Scientist: The target is a DUF177 domain-containing protein from Cytophagales, possibly just one domain of it.

Target sequence: MKVLDAYQIPIISLEDKSYRYSFEGGDDFFKAFEQEWVQKGKFQAEIELNKSATMIQVLMKIKGHLNLICDRSNEEFEFPLDIQEKLIYKYGDHFEDLGDNLFLIDRKEPKLDLSQDLYDFIALQVPMKKLHPRFVKPEDESAENEFLYTTAKDTDIPKTEEESIDPRWAALKKLTDNN

Starting minibinder: QKRRGRHLTKKEKEELAHFQNNLKELEILVPIYKARVDELEKSGEDEELYEKNEKIYEMVKRLARRAKSIIRRIQ

All structures and binding outcomes here are computed predictions, not measurements.

Take A17P, R62K, L63F and I70L together. On the binder's second helix, Arg62 bonds to the target's Gln116 and Asp120, Leu63 rests against its Trp37, Asp120 and Leu124, and Ile70 grazes its Glu85 and Leu124. Ala17, on the first helix, has no lasting contact. Does this variant gain or lose affinity?

Colleague: It loses a great deal of predicted affinity, and no reliable complex emerges. Proline may disrupt the helix and phenylalanine may crowd the interface, but the mutations can't be separated.

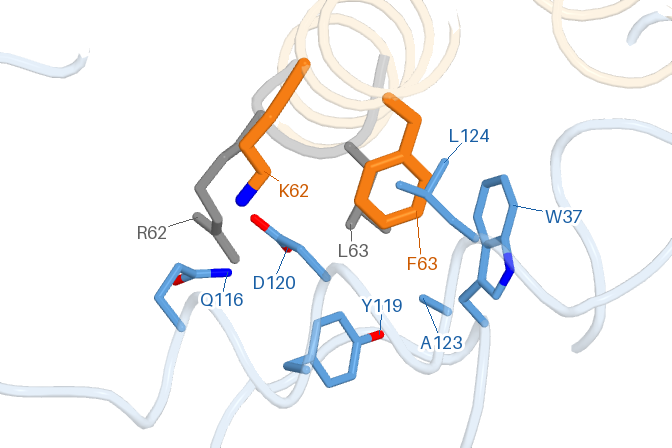
L63F and R62K near the target's Trp37, Asp120 and Leu124, with old side chains gray, new ones orange and target residues blue. Here and below, any dashes link polar atoms that lie close in one sampled model; a bond that most other predictions lack is treated as absent in the text.

Scientist: Is L63I with A67E predicted to strengthen or weaken binding? Binder Leu63 has those same partners, and Ala67 just brushes the target's Leu124.

Colleague: Predicted to weaken it. The binder shifts, Ile63 keeps only the target's Asp120, and Glu67 presses on its Leu124. Isoleucine's branching may fit poorly, and a charge beside leucine is probably unwelcome.

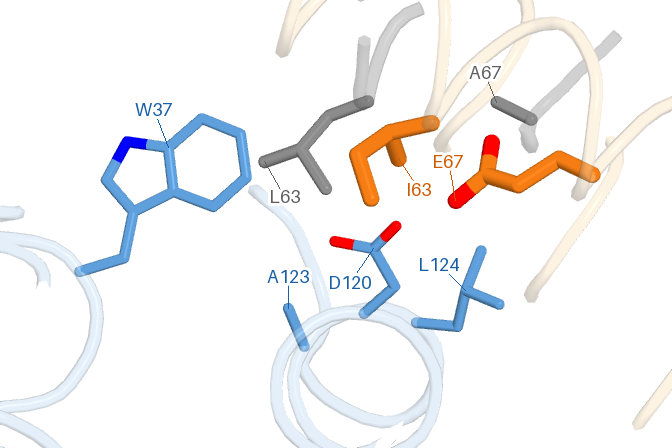
L63I and A67E with the target's Trp37, Asp120 and Leu124.

Scientist: How would I56V change engagement? Ile56, on the binder's second helix, hardly reaches the target's Gln35.

Colleague: Modelled engagement stays about the same, so the starting design remains the incumbent. In a shifted pose, Val56 meets the target's Leu172 and Thr176, with no evident benefit.

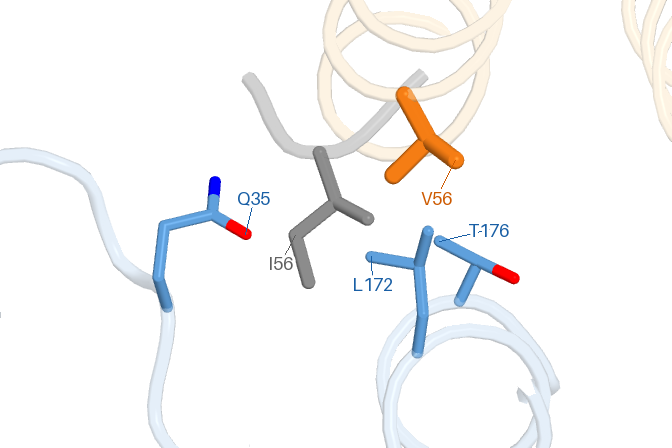
I56V with the target's Gln35, Leu172 and Thr176.

Scientist: Does I56T, replacing that same isoleucine beside the target's Gln35, gain or lose affinity?

Colleague: It gains predicted affinity and becomes the incumbent. The pose adjusts and Thr56 hydrogen-bonds to Gln35. Threonine is about valine's size, so its hydroxyl is the likely advantage.

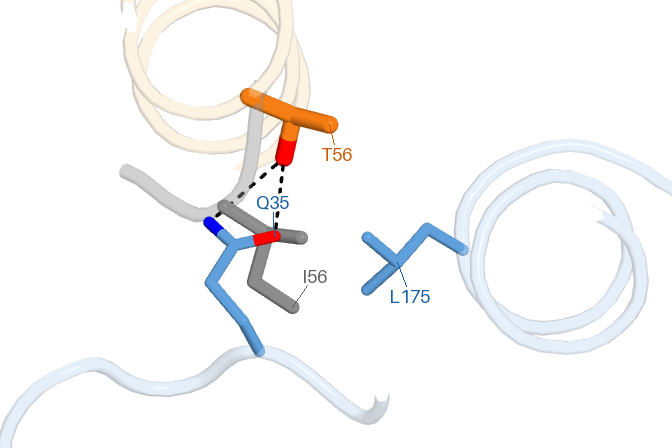
I56T with the target's Gln35 and Leu175.

Scientist: Do K11E and R66H strengthen or weaken binding? Binder Lys11 has no regular partner, while Arg66 forms salt bridges with the target's Asp117 and Asp120 and lies against its Phe121.

Colleague: Neither; predicted binding is similar and the incumbent stays. Glu11 remains free. His66 gives up the salt bridges, but hydrogen-bonds to the target's Asn101 and nestles against its Asp120, Phe121 and Leu124. The binder's Asn22 also gains backbone bonds as the pose moves, which may compensate.

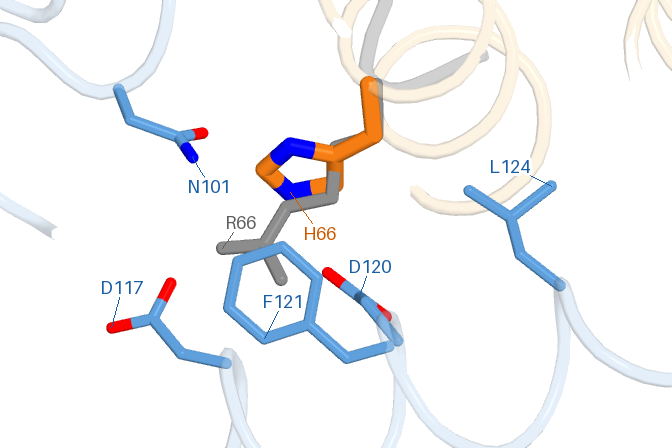
R66H, with the old binder overlaid on the new pose, near the target's Asn101, Asp117 and Asp120.

Scientist: How would N22G, I28V, K52R and R73Q change engagement? Binder Asn22 bonds to the backbone of the target's Leu124, Ile28 skims its Trp169, Arg73 pairs with its Glu85, and Lys52 is unengaged.

Colleague: They leave predicted engagement about level, so none is kept. Gly22 loses the backbone bond, and Val28 and Arg52 touch little or nothing. Gln73 hydrogen-bonds to the target's Asn101 and Lys86 backbone, perhaps offsetting the losses.

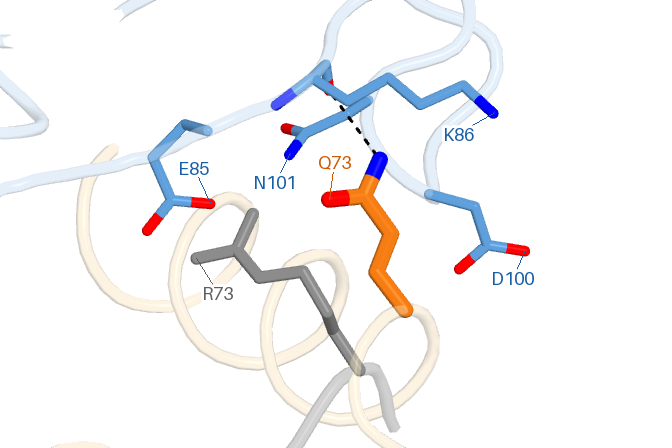
R73Q with the target's Glu85, Lys86 and Asn101.

Scientist: Do A17L, F19W, K52E and A67G gain or lose affinity? Binder Phe19 leans on the target's Leu124, Ala67 brushes it, and Ala17 and Lys52 are free.

Colleague: Predicted affinity falls sharply. Trp19 reaches the target's Leu124 and Gln125, but the binder moves and its His18 loses its hold on both. The larger ring may displace it, and Gly67 may loosen the second helix.

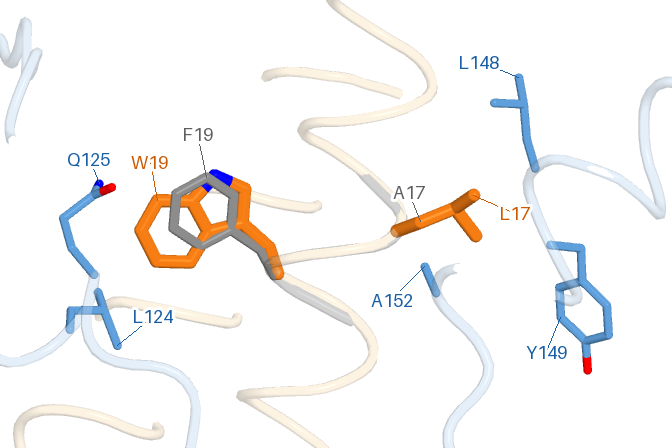
F19W and A17L, with the old binder overlaid on the new pose, near the target's Leu124 and Gln125.

Scientist: What about H18D, N21L, I28E and T56H? Binder His18 bonds to the target's Leu124 backbone and sits against its Gln125 and Pro127. Asn21 and Ile28 graze the target's Met128 and Trp169 respectively, and Thr56 bonds to its Gln35. Stronger or weaker?

Colleague: Predicted to be much weaker. Leu21 settles on the target's Met128, but Asp18 and Glu28 have no steady partners and His56 forms no hydrogen bond. Losing polar anchors on both helices plausibly outweighs the new packing.

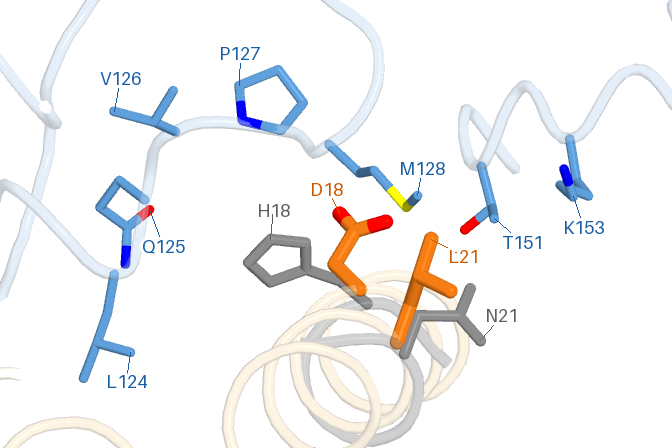
H18D and N21L with the target's Leu124, Gln125, Pro127 and Met128.

Scientist: How would E14D and R66K change engagement? Binder Glu14 is unpaired, and Arg66 bridges the target's Asp117 and Asp120.

Colleague: Computed engagement hardly changes, and the incumbent stands. Asp14 stays unpaired, while Lys66 preserves the salt bridges. Given the histidine result too, arginine itself seems dispensable here.

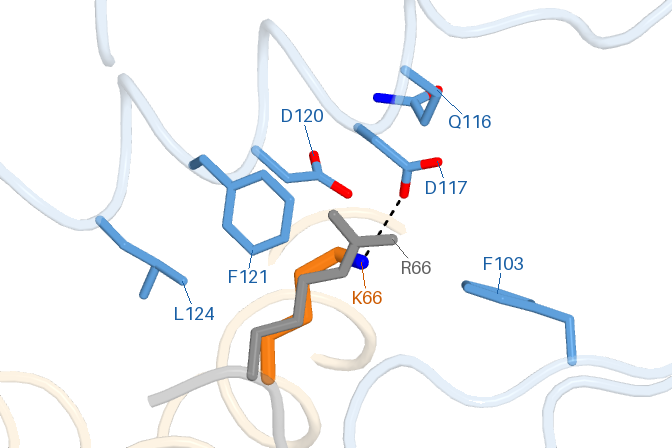
R66K with the target's Asp117, Asp120 and Phe121.

Scientist: Does N53I gain or lose affinity? Asn53, on the binder's second helix, has no consistent contact.

Colleague: Neither is predicted, so it isn't adopted. Ile53 meets the target's Ala171, but that small contact apparently adds little.

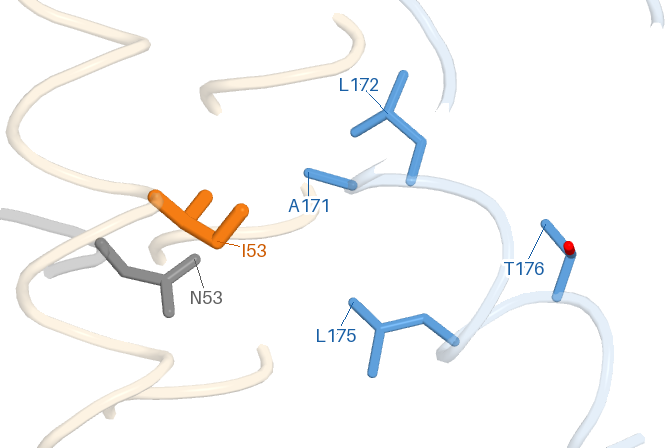
N53I with the target's Ala171, Leu172 and Leu175.

Scientist: Do N22L and L63K strengthen or weaken binding? Binder Asn22 bonds to the target's Leu124 backbone, and Leu63 lies among its Trp37, Asp120 and Leu124.

Colleague: They're predicted to weaken it severely, leaving no trustworthy pose. Glycine was tolerated at 22, so losing that bond seems an insufficient explanation. A charge in Leu63's largely greasy site is suspect, though Leu22's bulk could also matter.

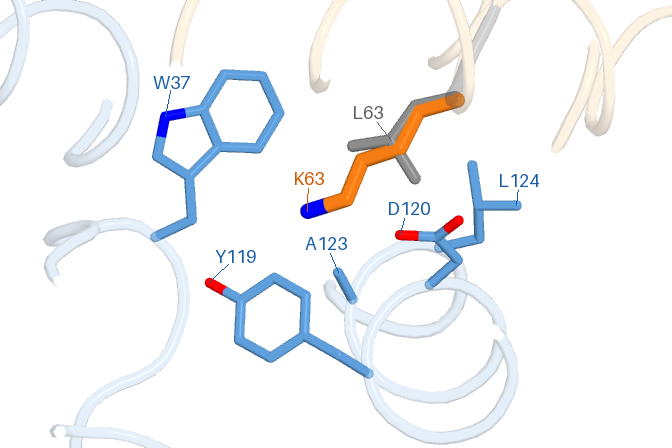
L63K, overlaid on the earlier design's pose, with the target's Trp37, Asp120 and Leu124.

Scientist: How would E14R, E15I, A17G and R62I change engagement? The first three binder positions have no stable contacts, while Arg62 bonds to the target's Gln116 and Asp120.

Colleague: They greatly weaken modelled engagement. The pose shifts, Ile62 only grazes the target's Asp120, and Arg14 scarcely reaches its Glu139. Losing Arg62's polar bonds is a plausible cause, although Gly17 could also destabilize the first helix.

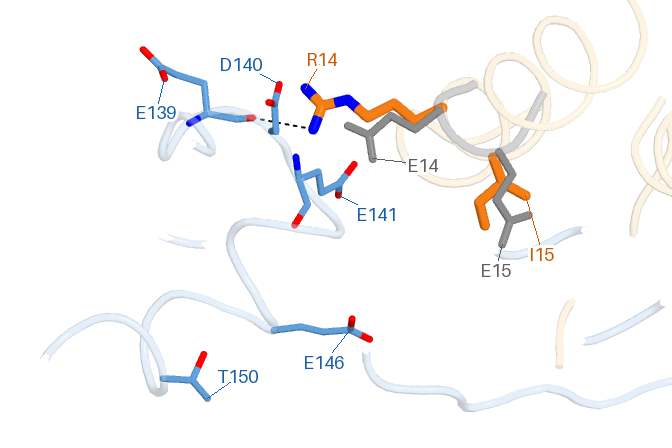
E14R and E15I near the target's Glu139, Asp140 and Glu141.

Scientist: Do K10A and E25V gain or lose affinity? On the binder's first helix, Lys10 pairs with the target's Asp140 and Glu25 lies against its Met128.

Colleague: They gain predicted affinity, and both enter the incumbent. Ala10 loses the salt bridge, while Val25 keeps the Met128 contact. In the shifted pose, the binder's Leu26 also meets Met128, and its Asn22 bonds to the target backbone at Val126 and Met128. Valine probably suits methionine better than a charged side chain does, though neither mutation appears alone.

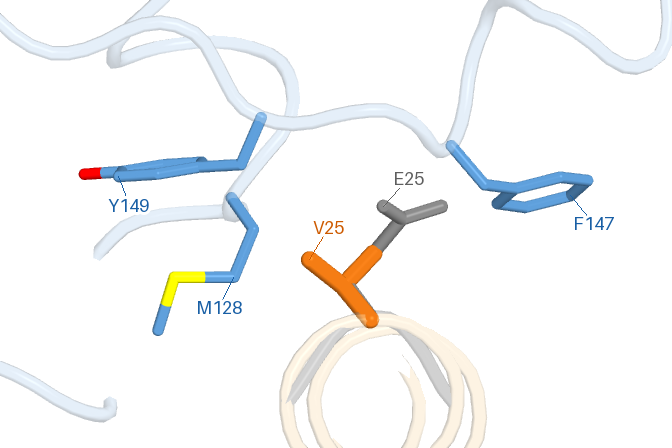
E25V, with the old binder overlaid on the new pose, near the target's Met128, Phe147 and Tyr149.

Scientist: Does A67W alone strengthen or weaken binding? Binder Ala67 only just touches the target's Leu124.

Colleague: It's predicted to weaken it greatly. Trp67 lies against Leu124, but the binder shifts and its His18, Phe19 and Asn22 lose contacts. There seems to be too little room for such a ring.

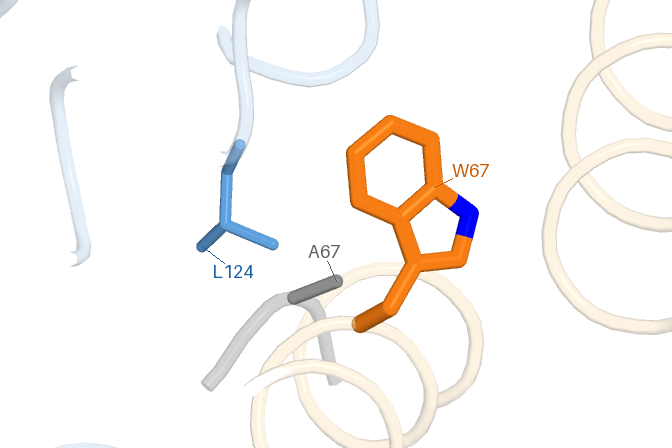
A67W with the target's Leu124.

Scientist: How would K24E, R65F, I70L and R73L change engagement? Binder Lys24 is free, Arg65 and Arg73 pair with the target's Asp97 and Glu85 respectively, and Ile70 brushes its Glu85 and Leu124.

Colleague: They strengthen predicted engagement, and all join the incumbent. With the pose shifted, Glu24 forms a salt bridge to the target's Lys129. Phe65 covers the target's Asp97 and Gly99, Leu73 rests on its Asp100 and Asn101, and Leu70 touches only lightly. The new charge pair and packing may outweigh the lost bridges, but no single mutation can be credited.

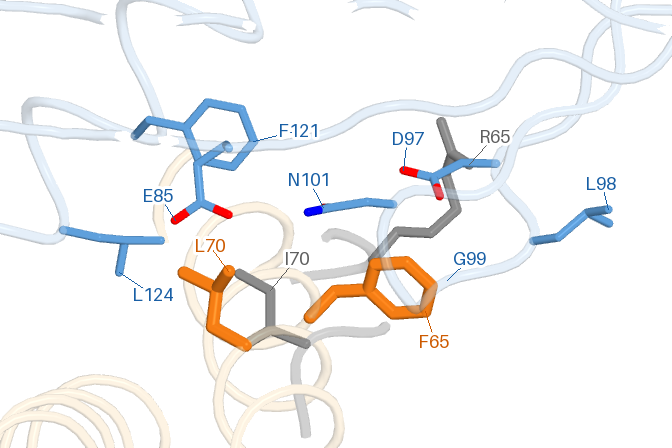
R65F and I70L with the target's Glu85, Asp97, Gly99 and Leu124.

Scientist: Do R62K, L63M, S69L and L70I gain or lose affinity? Binder Arg62 pairs with the target's Asp120, Leu63 contacts its Asp120, Ala123 and Leu124, Ser69 bonds to its Asp100 backbone, and Leu70 skims its Phe121 and nearby residues.

Colleague: The predicted loss is large, with no dependable pose. Leu69 lacks serine's hydroxyl, and Lys62 and Met63 may fit the central site poorly, but there are no contacts to tell which matters.

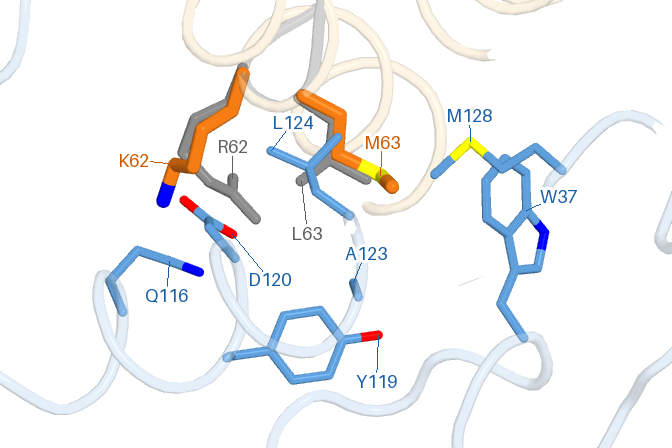
L63M and R62K, overlaid on the earlier design's pose, with the target's Asp120, Ala123 and Leu124.

Scientist: Does I32V strengthen or weaken binding? Ile32, on the binder's first helix, has no persistent contact.

Colleague: Neither; predicted binding is much the same, and the incumbent stays. Val32 meets the target's Arg168, apparently a peripheral contact.

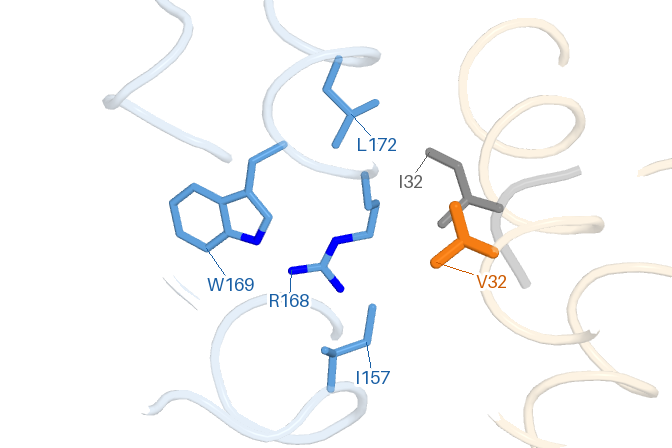
I32V with the target's Arg168, Trp169 and Leu172.

Scientist: Which design is best overall?

Colleague: The one carrying K10A, K24E, E25V, T56 from I56T, R65F, I70L and R73L. It's predicted to bind far better than the start, with a confidently modelled interface.

Final sequence: QKRRGRHLTAKEKEELAHFQNNLEVLEILVPIYKARVDELEKSGEDEELYEKNEKTYEMVKRLAFRAKSLIRLIQ

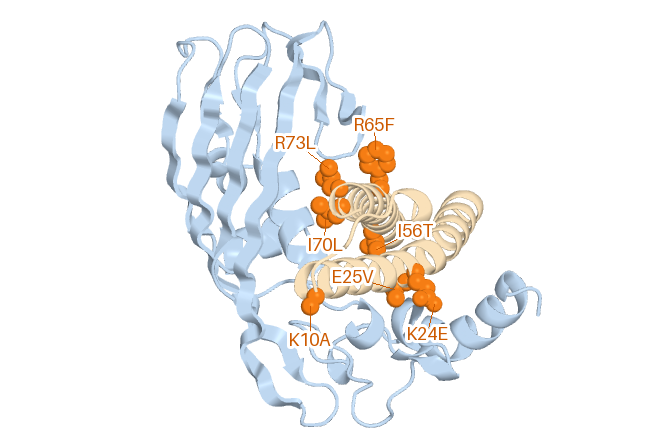
The whole final complex, with the target pale blue, the binder pale orange and side chains that differ from the start as orange spheres.

Scientist: So what does this target want from a binder?

Colleague: The predictions favor two helices meeting the target from Gln116 to Lys129. On the binder's first helix, His18 and Asn22 bond to the target's backbone, Phe19 covers its Leu124, nonpolar Val25 and Leu26 meet its Met128, and acidic Glu24 pairs with its Lys129.

On the second, they favor a small hydroxyl-bearing residue at 56 for the target's Gln35, Arg62 for its Asp120, and Leu63 against its Ala123 and Leu124. Every variant altering 62 or 63 fares worse, though always alongside other mutations. Position 66 accepts arginine, lysine or histidine. Nonpolar residues at 65 and 73, with Ser69 between them, suit the target's Asp97 to Asn101 stretch.

They argue against bulk at binder position 67, where alanine fares best, and less certainly against charge at 63 or proline and glycine at 17. Extra peripheral contacts, as at 32 and 53, bring no predicted gain.